# Single edits to a nanobody designed against a molybdopterin synthase subunit

The target is the molybdopterin synthase sulfur carrier subunit from the Asgard group.

Target sequence: MTIKIEFRGPLESHGIQTTYHVDVQTRRRVRDVLDGLLQQNGGLEEIFSNLRTIEQNTMILLNEKDVTLFDGLDTKIEDGDNLLVLPLVHGG

Starting nanobody, numbered sequentially along the chain: QVQLQESGGGLVQPGGSLRLSCAASGSGFSSYAMGWYRQPPGKQREWVATIIPNGDRFYADSVKGRFAISRDNAKNTVYLQMNDLKPEDTAVYYCNARRGGTNSWGQGTQVTVSS

Co-folded model of the target and the binder:
């Protein structure tokens, strides 16, 4: 199961990769995917720190659907999903 | 702690335009990410557009090039200019204010696109 994850905003100005394609066979929730990306990508972790900071400072869209209208970070993901992470505040 | 009131909805023909307004009361308007969502008949509420404090704007693919979000911090107001309206744009449109992981919502304004 593969999904696309796109970060908008500060990553481009910091020269950090903004688009990720992730195999999620062991990760079934939005939080699982984001936590894995943070653990594997020091640049992302430096900008966002942790899931709590992401929840507070970004809007997370699963197939253009705001996860706060569903199960939040516990929203389940499926093959071919697109996850868009938009800033709510300007970091840089 | 912010209260939101939408206006500007109505009946419009396909291809027409409407401008929605959302007036905010309370403190700190300039620090909120402001947005528009919509709920089509029988469907879940969906995201339309967001403008963040620095003025950056983001849109759902279905409205890019047709809708424009803007804000006026002096008037505590966010706007949605809707052009080239289509029947599938028919929905109740909601204003949203987001800060620190919390959402505030208005009561909604009806937009109906019909011949």
């Amino acid at each position: 199961m593969t999904i696309k994850i796109e970060f908008r905003g500060p990553l481009e100005s910091h020269g950090i990769q903004t688009t990720y394609h992730v195999d999620v066979q062991t990760r079934r929730r939005v939080r699982d995917v984001l936590d894995g990306l943070l653990q594997q990508n020091g640049g992302l972790e430096e900008i966002f720190s942790n899931l709590r900071t992401i929840e507070q400072n970004t809007m997370i869209l699963l197939n253009e659907k705001d996860v706060t209208l569903f199960d939040g970070l516990d929203t389940k993901i499926e093959d071919g999903d697109n996850l868009l992470v938009l800033p709510l505040v300007h970091g840089g | 702690q912010v209260q939101l009131q939408e206006s500007g909805g109505g009946l419009v023909q396909p291809g027409g335009s409407l401008r929605l307004s959302c007036a905010a009361s309370g403190s700190g308007f300039s620090s909120y990410a402001m947005g528009w969502y919509r709920q089509p008949p029988g469907k879940q509420r969906e995201w339309v557009a967001t403008i963040i404090p620095n003025g950056d704007r983001f849109y759902a693919d279905s409205v890019k090039g047709r809708f424009a979000i803007s804000r006026d911090n002096a008037k505590n107001t966010v706007y949605l200019q809707m052009n080239d309206l289509k029947p599938e744009d028919t929905a109740v449109y909601y204003c949203n204010a987001r800060r620190g992981g919390t959402n505030s919502w208005g009561q909604g304004t009806q937009v109906t696109v019909s011949s």

All structures and binding outcomes described here are computed predictions, not measurements.

## N103F

The CDR3 edit N103F is inferior by the score to the starting design, which remains the running best. Binder N103 donates or accepts a hydrogen bond at target T68, whereas phenylalanine finds no lasting partner. The backbone hydrogen bond between binder G101 and target Q56 also disappears, suggesting that the ring unsettles the neighboring loop.

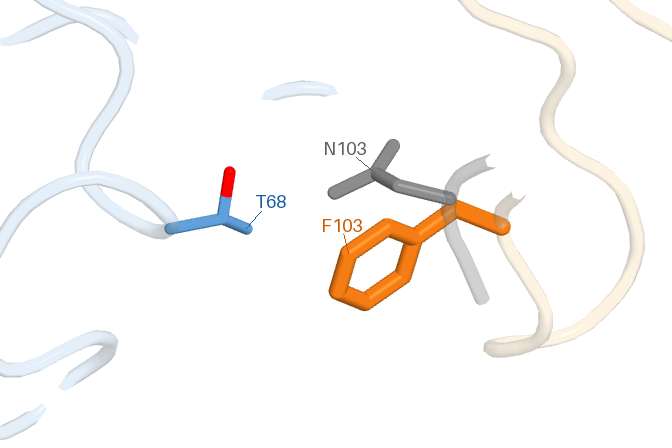
N103F beside target T68, with the old side chain in gray, the new one in orange and target residues in blue. Each close-up shows one of several predicted models, with close polar atoms joined by dashes; the text follows the consensus of the predictions, so the two can differ.

## P53M

Predicted affinity is essentially unchanged by P53M in CDR2, and proline stays. The proline only grazes target L88, while methionine lies against V89 and H90 in the same target loop. Binder I52 meanwhile loses its contact with target P87, so the gain and the loss may cancel.

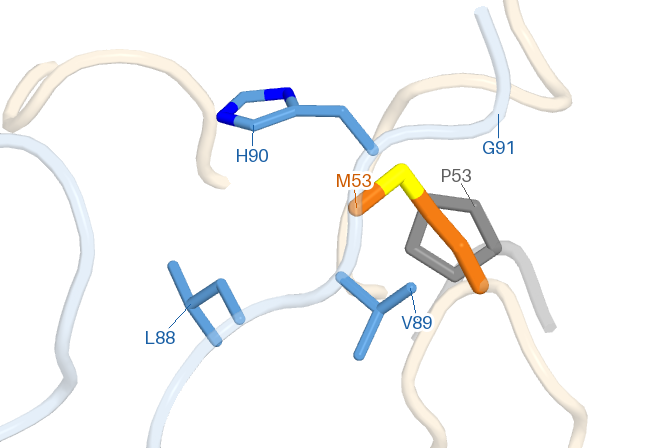
P53M with target L88, V89, H90 and G91.

## A33Q

A33Q, in CDR1, is strongly disfavored by the calculation and is dropped. The alanine methyl group rests against target L88. With glutamine, the binder cannot be placed reliably, so no new contacts can be read. A longer, polar side chain is probably hard to accommodate beside this leucine.

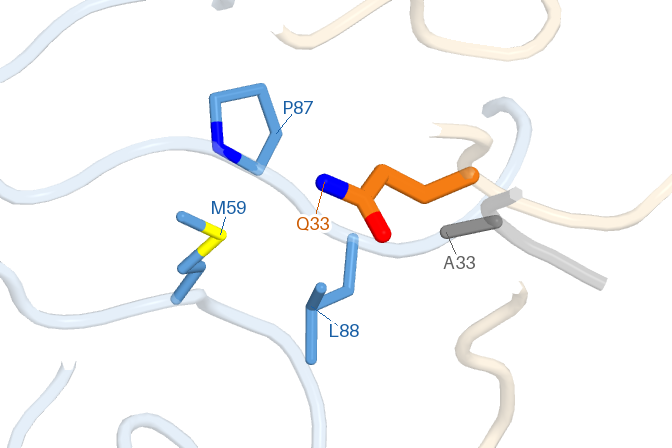
A33Q with target M59, P87 and L88.

## N103K

N103K is predicted to diminish binding, so CDR3 keeps its asparagine. Lysine still forms a hydrogen bond with target T68, and the contacts therefore do not explain the result. Together with N103F, this variant suggests that the site suits a short, neutral, polar side chain.

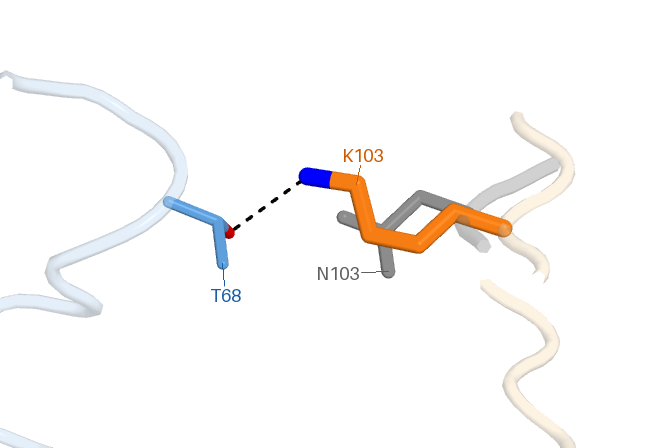
N103K beside target T68.

## P53T

The calculation is indifferent to P53T, which is not carried forward. Threonine at this CDR2 position brushes target L88, V89 and H90, where proline brushes only L88. All these contacts are marginal, perhaps because threonine is too short to cover much of the loop.

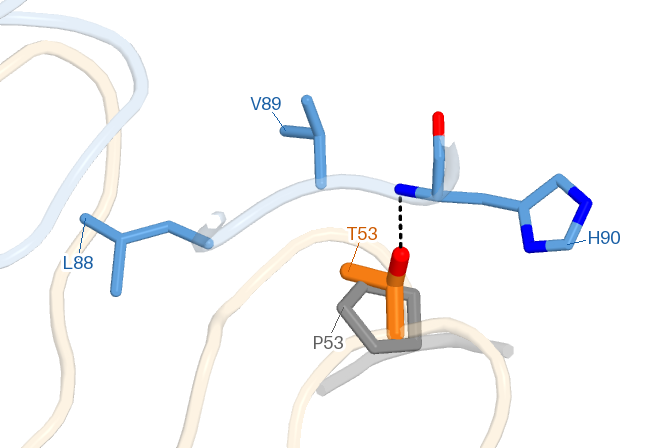
P53T with target L88, V89 and H90.

## D56H

Predicted affinity is higher with D56H in CDR2, and this variant becomes the running best. Neither aspartate nor histidine holds a persistent contact with the target at this stage, so direct contacts offer no explanation. Removing a negative charge might alter local electrostatics or the shape of the loop, but this is conjecture.

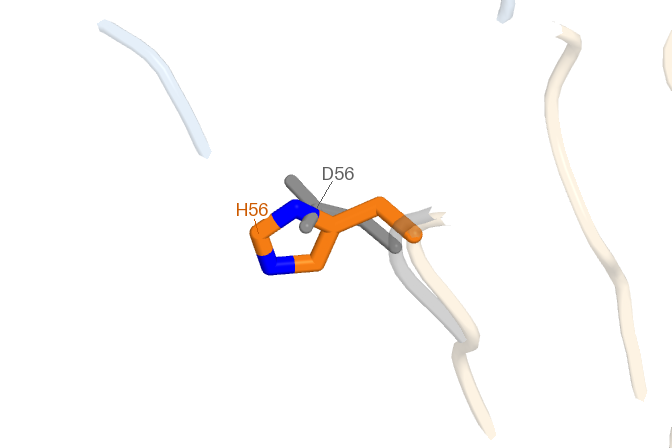
D56H, with no target residue near enough to be drawn.

## R98L

The CDR3 edit R98L is far inferior by the score to the running best, and arginine is retained. Binder R98 forms a salt bridge with target D66 and lies against target M59 and L88, using both its charged tip and its long stem. The leucine variant yields no dependable model of the complex. Leucine is hydrophobic but shorter and uncharged, which makes the missing salt bridge a likely cause.

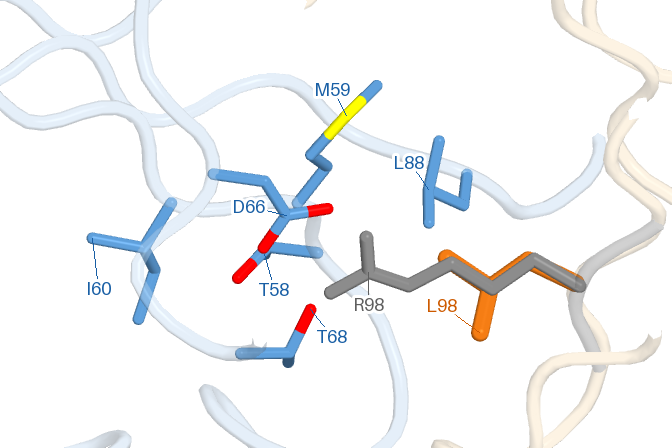
R98L with target T58, M59, I60, D66, T68 and L88.

## N54V

N54V leaves predicted affinity about level and is not adopted. Asparagine and valine at this CDR2 position both sit against target H90. Since a polar and a nonpolar residue of similar size serve equally well, the contact does not appear to depend on the amide.

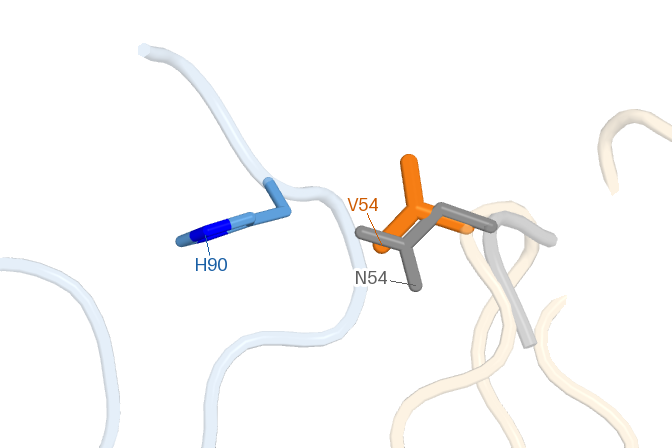
N54V beside target H90.

## A33G

The CDR1 variant A33G is neither favored nor disfavored by the calculation, so alanine remains. Removing the methyl group reduces the contact with target L88 to a glancing one. That contact seems to contribute little in itself, and the response to A33Q more plausibly reflects what glutamine adds.

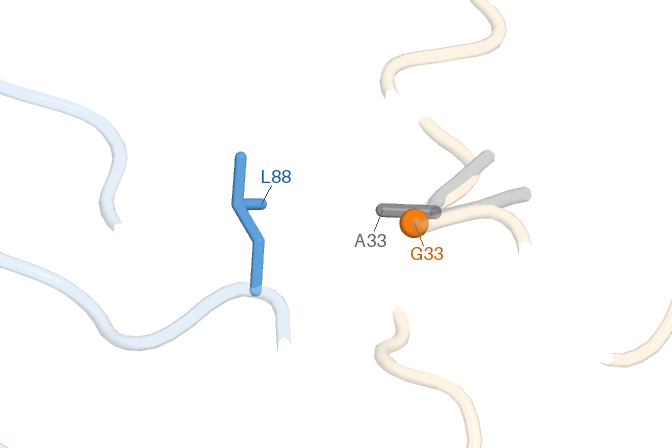
A33G beside target L88.

## T50Y

With T50Y in CDR2, predicted affinity is lower, and the edit is discarded. Threonine only skims target M59, while tyrosine presses against both M59 and L88. The added contact does not account for the decline. One possibility is that the ring crowds a surface already occupied by binder W47, I52 and R98.

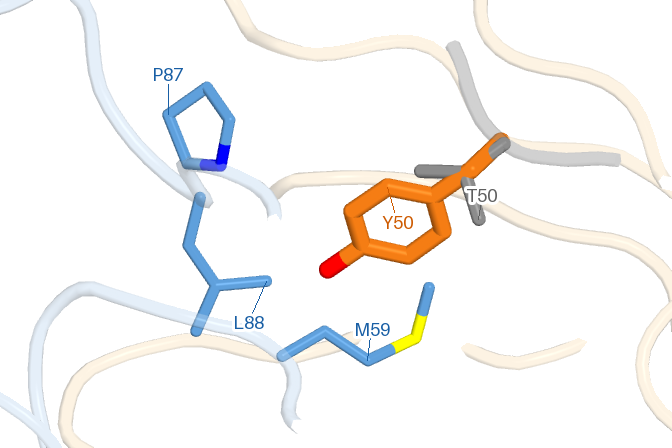
T50Y with target M59, P87 and L88.

## Y59T

Y59T is comparable by the score to the running best, which stands. The CDR2 tyrosine makes only faint contact with target R8, and threonine has no consistent contact at all. The aromatic ring thus appears to matter little to the interface.

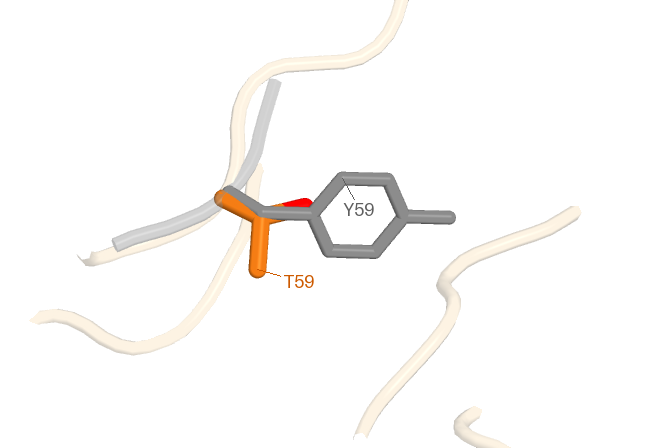
Y59T, with no target residue within drawing range.

## G100L

No appreciable change in binding is predicted for G100L, and glycine stays in CDR3. Glycine lightly touches target Q56, and leucine extends this slight contact to target N57. These polar residues presumably offer a leucine little hydrophobic surface to bury.

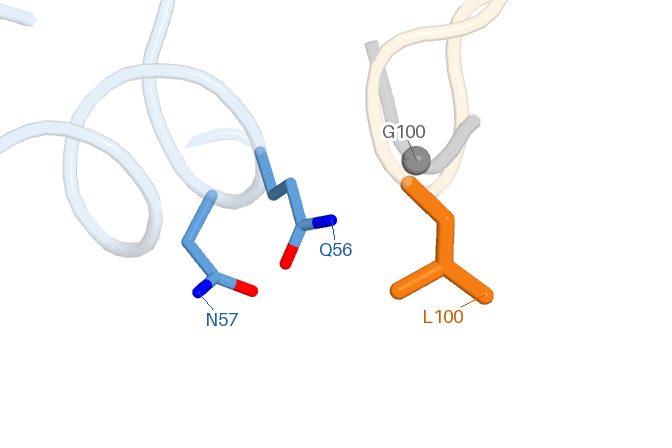
G100L with target Q56 and N57.

## A33M

The calculation disfavors A33M, so CDR1 again keeps alanine. Methionine reaches beyond target L88 to M59 and L86, but its neighbors rearrange. Binder W47 exchanges target L86 for E64, binder I52 loses target L88, and binder F58 loses target P87, although binder P53 settles against L88. Methionine seems to win its contacts at the expense of others. Across glycine, alanine, glutamine and methionine, the simplest reading is that this position has room only for a small residue.

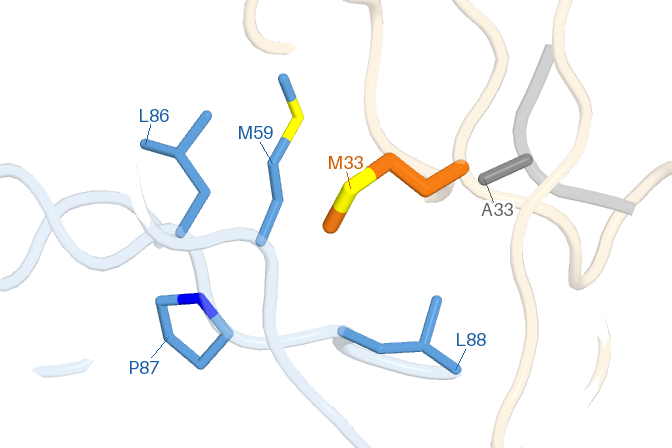
A33M with target M59, L86, P87 and L88.

## F58E

F58E, in CDR2, is predicted to boost binding and joins D56H in the running best. Phenylalanine lies against target R8, L86 and P87. Glutamate gives up P87 but keeps L86 and forms a salt bridge with R8, a charge pairing that plausibly drives the gain.

Nearby shifts may also contribute. Binder I52 gains contacts with target P10 and L86, binder W47 trades target L86 for E64, and binder R98 loses its contact with target M59.

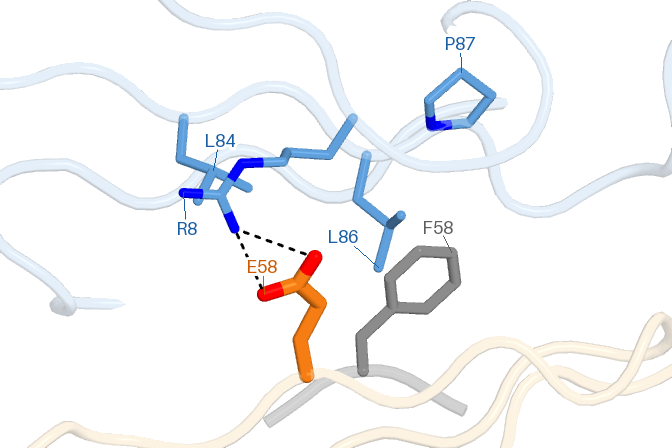
F58E with target R8, L84, L86 and P87.

## P53Y

The CDR2 variant P53Y is superior by the score and becomes the running best. Where proline merely grazes target L88, tyrosine makes full contact with target P10, L88, V89 and H90. Its broad ring probably spans the surface from P10 to the L88–H90 loop, which methionine covers only in part and threonine scarcely reaches. Those earlier variants lack D56H and F58E, however, so the comparison is not exact.

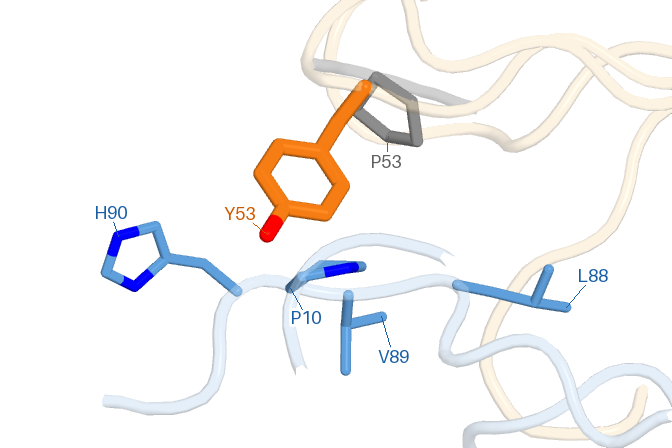
P53Y with target P10, L88, V89 and H90.

## G101S

Predicted affinity holds roughly steady with G101S in CDR3, and the edit is not kept. Glycine forms a backbone-to-backbone hydrogen bond with target Q56, whereas serine makes no stable contact. The hydrogen bond between binder N103 and target T68 is lost too. These bonds appear dispensable in this background, so their loss may not fully explain the N103F result.

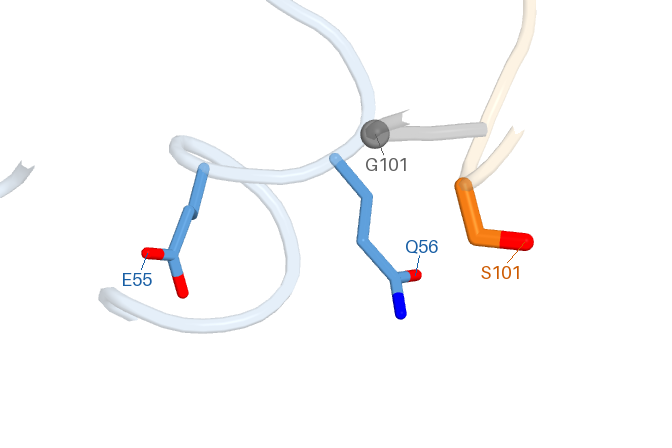
G101S with target E55 and Q56.

## P53Y, D56H and F58E together

The overall best design carries P53Y, D56H and F58E, all in CDR2. Its predicted affinity is far higher than that of the starting design, and its interface is modelled with confidence.

Final sequence: QVQLQESGGGLVQPGGSLRLSCAASGSGFSSYAMGWYRQPPGKQREWVATIIYNGHREYADSVKGRFAISRDNAKNTVYLQMNDLKPEDTAVYYCNARRGGTNSWGQGTQVTVSS

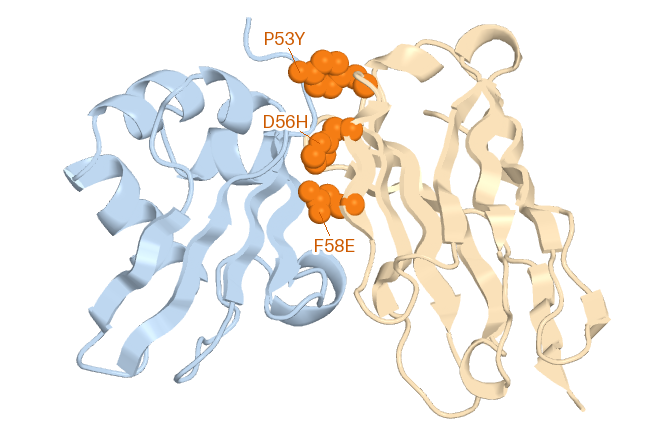
The whole final complex, with the target in pale blue, the binder in pale orange and the side chains changed by P53Y, D56H and F58E as orange spheres.

## What the target wants from a binder

The predictions favor a binder that covers the hydrophobic surface around target M59, L86 and L88 and pairs with the charges beside it. Binder position 98 suits arginine, which reaches target D66, and position 58 suits glutamate, facing target R8. Tyrosine is preferred at position 53, where it works alongside binder I52 to cover target P10 and the L88–H90 loop. Histidine is favored over aspartate at position 56. It contacts target G9 in the final model, although that contact is not established when the edit first helps.

The framework also carries much of the modelled interface. Binder Y37 forms a hydrogen bond with target D66, binder W47 lies against target M59, L61 and E64, and binder Y37, Q44, R45 and W105 gather around the target helix bearing L69 and F70. No variant alters these residues, so their tolerance is unknown.

The predictions argue against long or bulky side chains at binder positions 33 and 50, where small residues fare better despite touching less of the target. They also argue against replacing R98 with leucine, or N103 with phenylalanine or lysine. The edits tried at binder positions 54, 59, 100 and 101 make little difference. Added contact alone is not reliably favored, and it appears to help most when it matches a target charge or covers open surface without crowding neighboring residues.